Mutating a nanobody against beta-D-galactosidase Rv1717

The target was beta-D-galactosidase Rv1717 from Actinomycetes.

Target sequence: MKLTRASQAPRYVAPAHHEVSTMRLQGREAGRTERFWVGLSVYRPGGTAEPAPTREETVYVVLDGELVVTVDGAETVLGWLDSVHLAKGELRSIHNRTDRQALLLVTVAHPVAEVA

Starting nanobody, numbered sequentially along the chain: EVQLLESGGGEVQPGGSLRLSCAASGFTVSDNYMSWYRQAPGKQREWVSTISYSGEIYYAESVKGRFTISRDNAKNTLYLQMSSLRAEDTAVYYCAKWNRGLRPSSSSSGSSYYWGQGTLVTVKP

Structure prediction before any mutation:
């Protein structure tokens, strides 16, 4: 068992995010994990993640507030405890279109070594 | 006013090539995330390719190695060079501009993208 206290969770840099604070809860900078890492993204009002394909299989869960997740040009509004699954390579963007903070739990698979 | 006008669609044989153009006005193409999407009959719209304002380029797996996105900043135009075309590439192709800085509000109305009207590409069976 390895504990990460939220107040001690290491921050990391998420390229192409604006008005978003990101931290590792488990995995990567927060210690070794085998299959996936877990992060928390705090979206300030108007915060965004620019369009980019997911690097690995990803699950988003909104813990508080409201976020718009756009995949393949289709928008989905996520509220409290709503979740979405993204396969590797799906182009997504995220908007906080509200005047309140939103919290996003992010679970991302580790890369799997491919056998030629 | 943001306007996107696609052109260059048409009929082509399997294995053929086409170049699509998207003439943009009301904004600068090189300052924005620009994308191509497509929609085949009876299917949902799907992402094809994106070029960021910093020049990062992304492709959907189904088109990698066959399609090339580019832009001409002097003409304010986005391009999609398509080669090795297959029947499954038959679709209406749309140019899209990503909307970054939507104003915070209590409303979630509004679109993440501005869309062109589309240009039809038909790859003969």
């Amino acid at each position: 068992m390895k504990l990460t206290r939220a107040s001690q969770a290491p921050r990391y840099v998420a390229p192409a995010h604006h008005e978003v604070s990101t931290m590792r809860l488990q995995g990567r900078e927060a210690g070794r994990t085998e299959r996936f890492w877990v992060g928390l993204s705090v979206y300030r009002p108007g915060g965004t993640a620019e369009p980019a394909p997911t690097r690995e299989e990803t699950v988003y869960v909104v813990l508080d507030g409201e976020l718009v997740v756009t995949v393949d040009g289709a928008e989905t509004v996520l509220g409290w405890l709503d979740s979405v699954h993204l396969a590797k390579g799906e182009l997504r963007s995220i908007h906080n279109r509200t005047d309140r903070q939103a919290l996003l739990l992010v679970t991302v698979a580790h890369p799997v070594a491919e056998v030629a | 006013e943001v306007q996107l006008l696609e052109s260059g669609g048409g009929e082509v044989q399997p294995g053929g090539s086409l170049r699509l153009s998207c003439a943009a006005s009301g904004f600068t193409v090189s300052d924005n995330y620009m994308s191509w999407y497509r929609q085949a009959p009876g299917k949902q719209r799907e992402w094809v390719s994106t070029i960021s304002y910093s020049g990062e380029i992304y492709y959907a797996e189904s088109v990698k190695g066959r399609f090339t996105i580019s832009r001409d900043n002097a003409k304010n135009t986005l391009y999609l060079q398509m080669s090795s075309l297959r029947a499954e590439d038959t679709a209406v192709y749309y140019c899209a501009k990503w909307n970054r800085g939507l104003r915070p509000s209590s409303s979630s109305s509004g679109s993440s993208y501005y869309w062109g009207q589309g240009t039809l590409v038909t790859v003969k069976p």

All structures and changes in binding described here came from computation, not from measurement.

The first candidate, Ser105→Glu in the binder's CDR3 loop, lowered predicted affinity relative to the starting design. It replaced a small hydroxyl side chain with a negative charge, but neither version could be placed reliably on the target, so contacts offered no explanation. The starting design remained the parent sequence, the best so far and the basis for the next mutation.

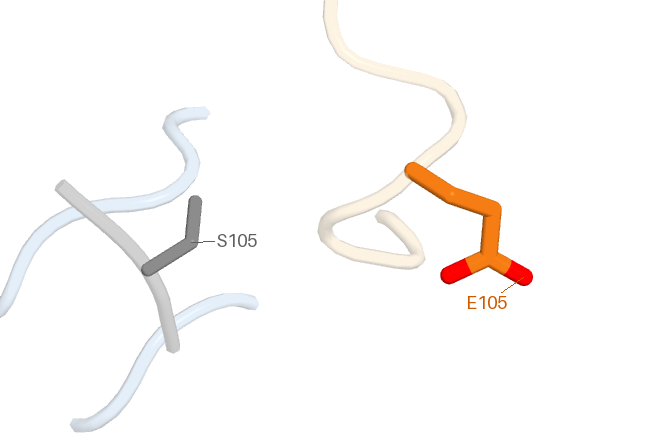
Ser105→Glu, with the old side chain (gray) overlaid on the pose of the new (orange); target residues, blue elsewhere, were too distant to draw. Dashes in these pictures mark polar contacts in a single prediction; the discussion ignores those that don't recur across predictions.

Gly110→Tyr, also in CDR3, was predicted to be deleterious. An aromatic residue in place of glycine may have restricted the loop, although the binding geometry was too uncertain to tell. Gly110 stayed.

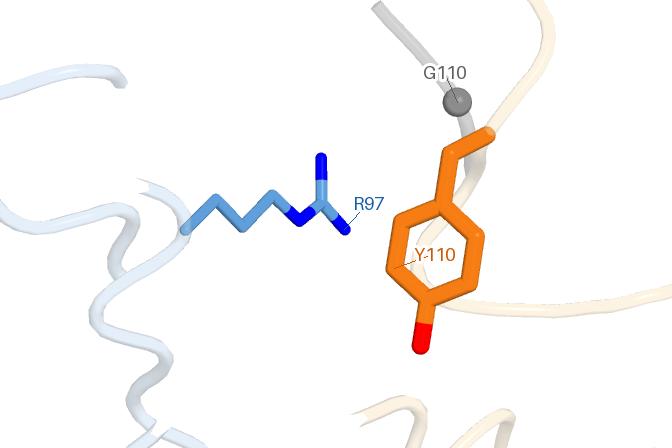
Gly110→Tyr, shown with target Arg97.

With Trp98→Thr in CDR3, computed binding went down. A large ring gave way to a short, branched side chain, again with no trustworthy picture of the complex, and the mutation was dropped.

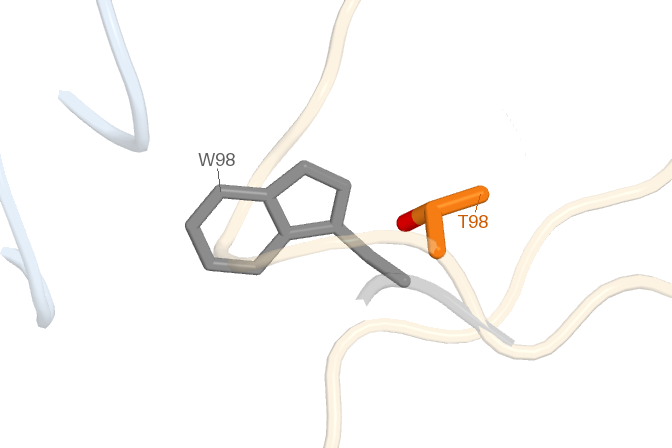
Trp98→Thr, with the old binder overlaid on the new pose and no target residue near enough to draw.

Leu102→Ala in CDR3 made the nanobody more likely to bind, by the model. A credible binding arrangement now emerged, with Ala102 just grazing target Gly46, His95, Asn96 and Arg97. Since alanine made so little contact, the gain plausibly came from removing bulk that had kept the loop from settling. This candidate became the parent sequence.

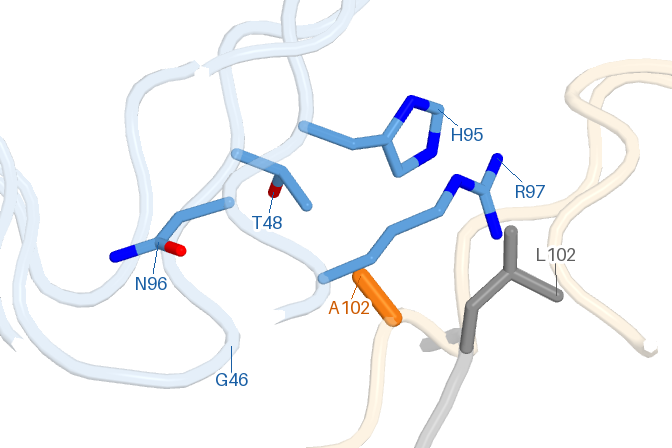
Leu102→Ala among target Gly46, Thr48, His95, Asn96 and Arg97.

Pro104→Tyr in CDR3 raised predicted affinity. Proline had rested against target Pro45 and Asp99. Tyrosine instead lay against target Arg97 and Thr98, hydrogen-bonded to Glu66, and formed a main-chain hydrogen bond with the backbone of Arg97. Next door, binder Arg103 gained packing against target Arg97 and a hydrogen bond to the Thr98 backbone. Tyrosine offers a hydroxyl and a backbone NH, both missing from proline, which probably suited this polar patch. The mutation joined Ala102 in the parent sequence.

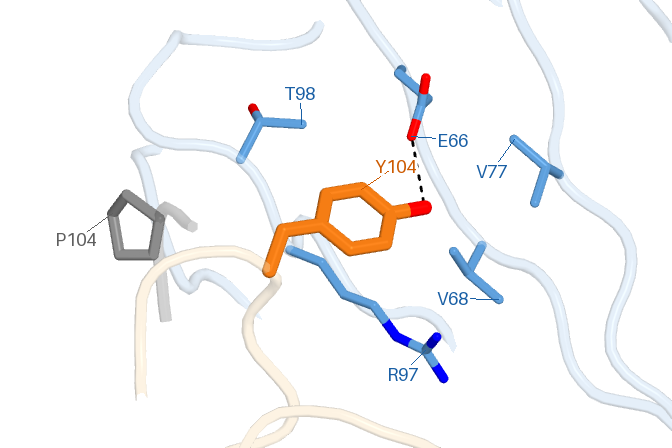
Pro104→Tyr near target Glu66, Arg97 and Thr98, with the old binder overlaid on the new pose.

With Trp98→Met in CDR3, computed binding went up sharply. Tryptophan had covered target Thr48, Ala49, Glu50, Pro51, Ser93 and His95 and hydrogen-bonded to Ser93. Methionine kept most of that packing, giving up Ala49 and the hydrogen bond. Elsewhere, binder Tyr33 gained contact with target Ala16 but lost its hydrogen bond to Glu50, while binder Tyr53 gained packing and a hydrogen bond with target His18. Binder Asn99 lost a backbone hydrogen bond to target His95, and binder Ala102 stopped packing against target Arg97. A flexible side chain may have filled this site while letting the other loops seat better. Met98 was carried forward in the parent sequence.

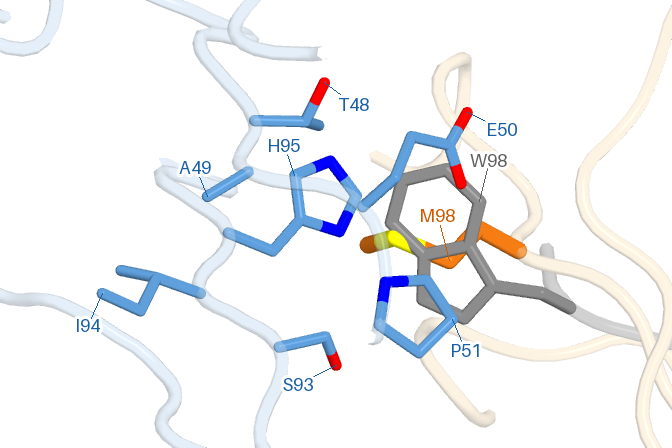
Trp98→Met against target Thr48, Ala49, Glu50, Pro51, Ser93 and His95.

Ser112→Asn in CDR3 was predicted to be strongly deleterious. Serine had packed against and hydrogen-bonded to target His95, while its backbone bonded to target Glu75. With asparagine, the complex could no longer be modelled with confidence, suggesting that the larger amide did not fit where the hydroxyl had. Ser112 was retained.

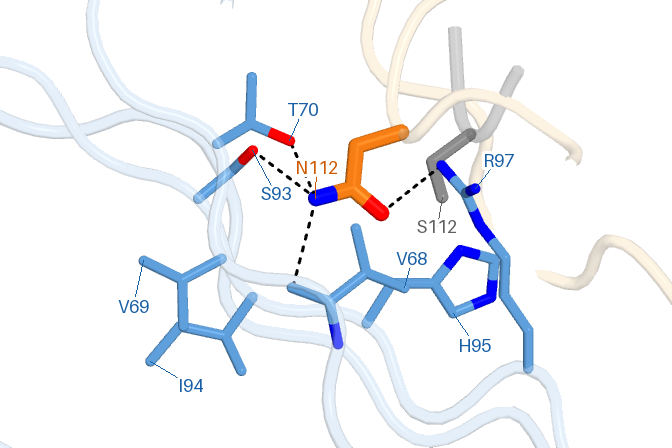
Ser112→Asn near target Val68, Thr70, Ser93, His95 and Arg97.

After Arg100→Ser in CDR3, predicted affinity fell steeply. Arginine had formed a salt bridge with target Glu50, hydrogen-bonded to His18, lain against His18 and Thr48, and bonded through its backbone to His95. Serine has neither the charge nor the reach of arginine, which may be why this candidate had no dependable placement. It was discarded.

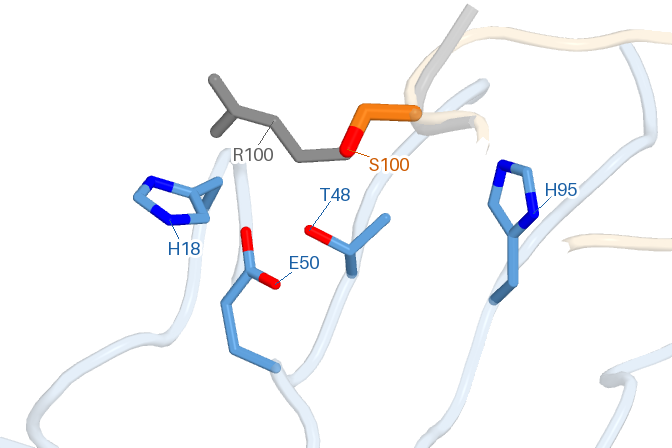
Arg100→Ser with target His18, Thr48, Glu50 and His95.

Ser108→Glu in CDR3 left the nanobody much less likely to bind, by the model. Both residues only brushed target Arg97, and glutamate made no salt bridge with it. The losses lay elsewhere: binder Tyr53 no longer packed against target His18, and hydrogen bonds disappeared between binder Arg100 and target His95 and between binder Arg103 and target Pro45. The added charge may have disturbed the loop indirectly. The parent sequence was unchanged.

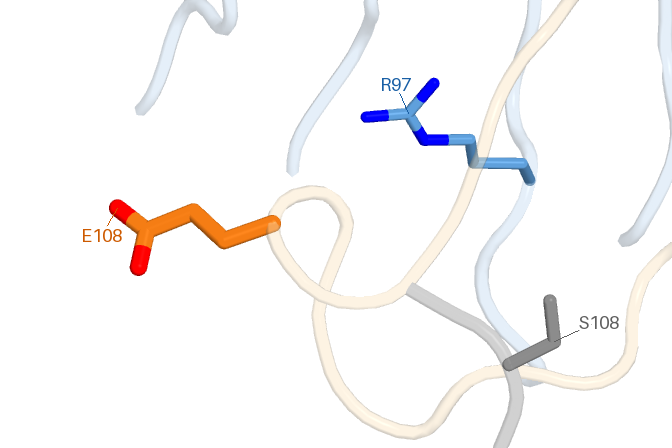
Ser108→Glu beside target Arg97, with the old binder overlaid on the new pose.

Thr50→Pro, in the binder's CDR2, sent computed binding far down. Threonine had skimmed target Pro51 and Leu91, whereas proline packed against Leu91, and the nanobody shifted. In the binder framework, Tyr37 traded packing against target Gly73 for a hydrogen bond to Asp72. Binder Trp47 lost its backbone bond to target Asp72 but gained contact with Pro53 and a bond to the Gly89 backbone. Binder Tyr33 lost its packing against target Ala16. Proline may have distorted the local backbone at a cost the new contacts could not repay, and it was not kept.

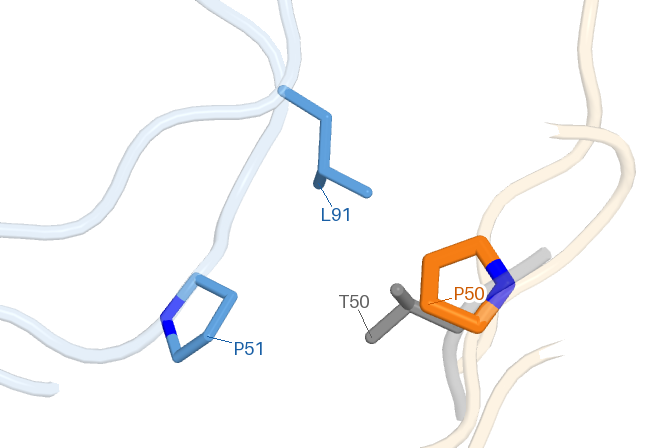
Thr50→Pro with target Pro51 and Leu91.

Arg100→Thr in CDR3 caused a large fall in predicted affinity. Threonine still lay against target His18, but arginine's salt bridge to Glu50, its hydrogen bonds and its packing against Thr48 were gone. Binder Tyr53 also lost packing against target His18 and Glu50 and its hydrogen bond to Glu50. Together with the serine result, this suggested a need for a long, positive side chain, and Arg100 stayed.

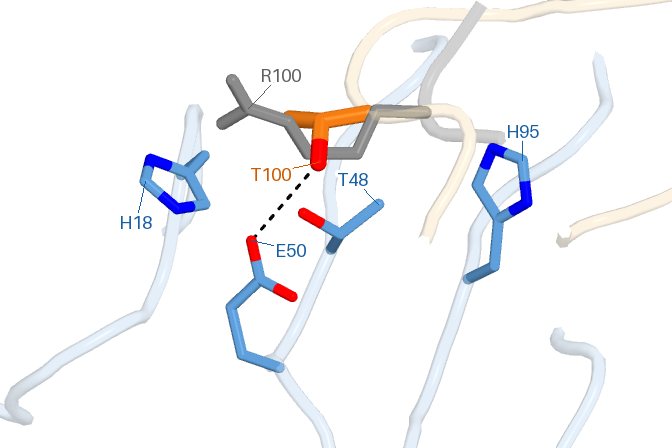
Arg100→Thr with target His18, Thr48, Glu50 and His95.

The CDR3 charge reversal Arg103→Asp was predicted to be highly deleterious. Arginine had stretched along target Pro45, Gly46 and Arg97, hydrogen-bonding to the Pro45 backbone and forming a salt bridge with Asp99. The aspartate candidate could not be positioned reliably, perhaps because a short acid would miss those contacts and repel target Asp99. It was set aside.

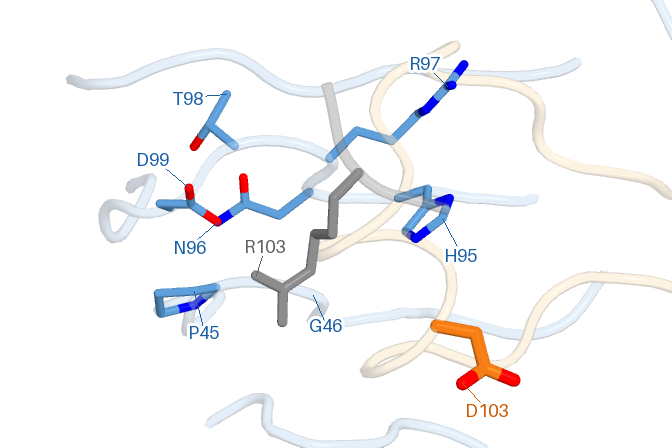
Arg103→Asp overlaid on the earlier pose, near target Pro45, Gly46, Arg97 and Asp99.

With Ser112→Leu in CDR3, computed binding went down markedly. Leucine lacks a hydroxyl to offer target His95, and no convincing complex remained. Both a polar and a hydrophobic replacement had now fared poorly, so their greater size was a plausible common cause. The parent sequence kept serine.

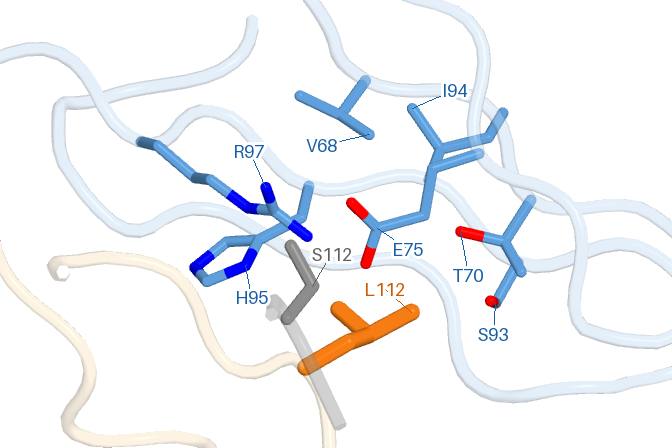
Ser112→Leu near target Val68, Thr70, Glu75, Ser93 and His95.

Asn99→Gln in CDR3 made binding far less likely, by the model. Asparagine had lightly touched target His95, and glutamine made similarly faint contact with His95 and Thr48. Binder Gly101 gained a backbone hydrogen bond to target His95, but binder Tyr53, Met98 and Arg100 lost packing against target His18, Glu50 and Thr48, respectively. The extra methylene may have unsettled its neighbours, since the residue's own contacts did not explain the drop. Asn99 remained.

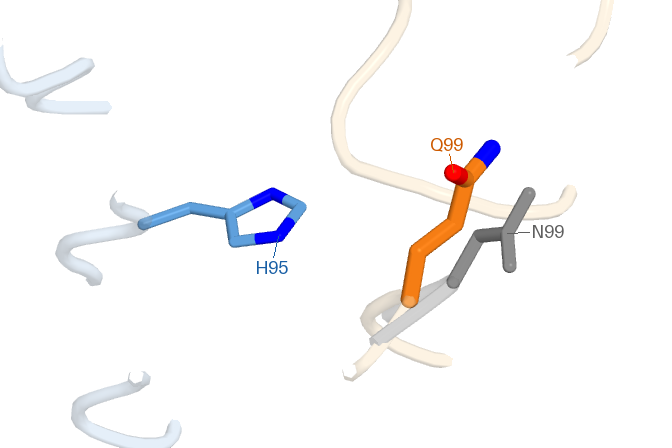
Asn99→Gln beside target His95.

Met98→Tyr in CDR3 greatly reduced predicted affinity. Methionine had fitted against target Thr48, Glu50, Pro51, Ser93 and His95, whereas the tyrosine candidate had no reliable binding geometry and was dropped. Both aromatic residues did worse than methionine, and threonine had done worse than tryptophan in the starting design, so this site seemed to favor length with flexibility over mere smallness.

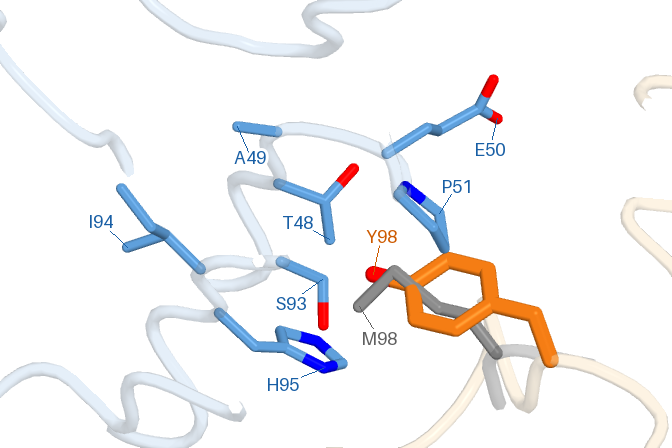
Met98→Tyr among target Thr48, Glu50, Pro51, Ser93 and His95.

The best design overall combined Leu102→Ala, Pro104→Tyr and Trp98→Met. Its predicted binding was far better than that of the starting nanobody, and its interface was modelled with moderate confidence.

Final sequence: EVQLLESGGGEVQPGGSLRLSCAASGFTVSDNYMSWYRQAPGKQREWVSTISYSGEIYYAESVKGRFTISRDNAKNTLYLQMSSLRAEDTAVYYCAKMNRGARYSSSSSGSSYYWGQGTLVTVKP

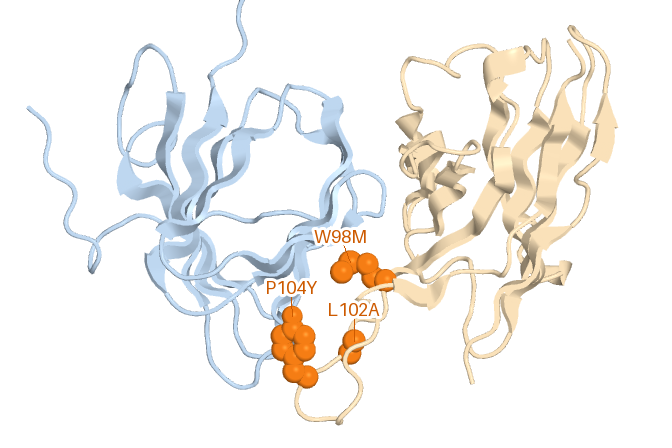
The final complex, with the target pale blue, the binder pale orange, and binder Met98, Ala102 and Tyr104 as orange spheres.

Against this target, the predictions favored an interface carried mainly by CDR3. They preferred flexible, hydrophobic methionine at binder position 98, small alanine at 102, and tyrosine at 104 to hydrogen-bond with target Glu66 and the Arg97 backbone. Long, positive arginines at binder positions 100 and 103 paired with target Glu50 and Asp99, while a small hydroxyl at binder position 112 suited target His95. Aromatic binder residues supported the modelled interface, though none of these was varied: Tyr33 and Tyr53 lay by target Ala16 and Glu50, and framework Tyr37 and Trp47 by target Asp72 and Leu91.

The predictions disfavored shortening either binder arginine, enlarging Ser112, putting a ring or threonine at 98, or placing proline at 50. They also argued against glutamate at 108 and glutamine at 99, although those positions scarcely met the target, and, without structural explanation, against glutamate at 105 and tyrosine at 110.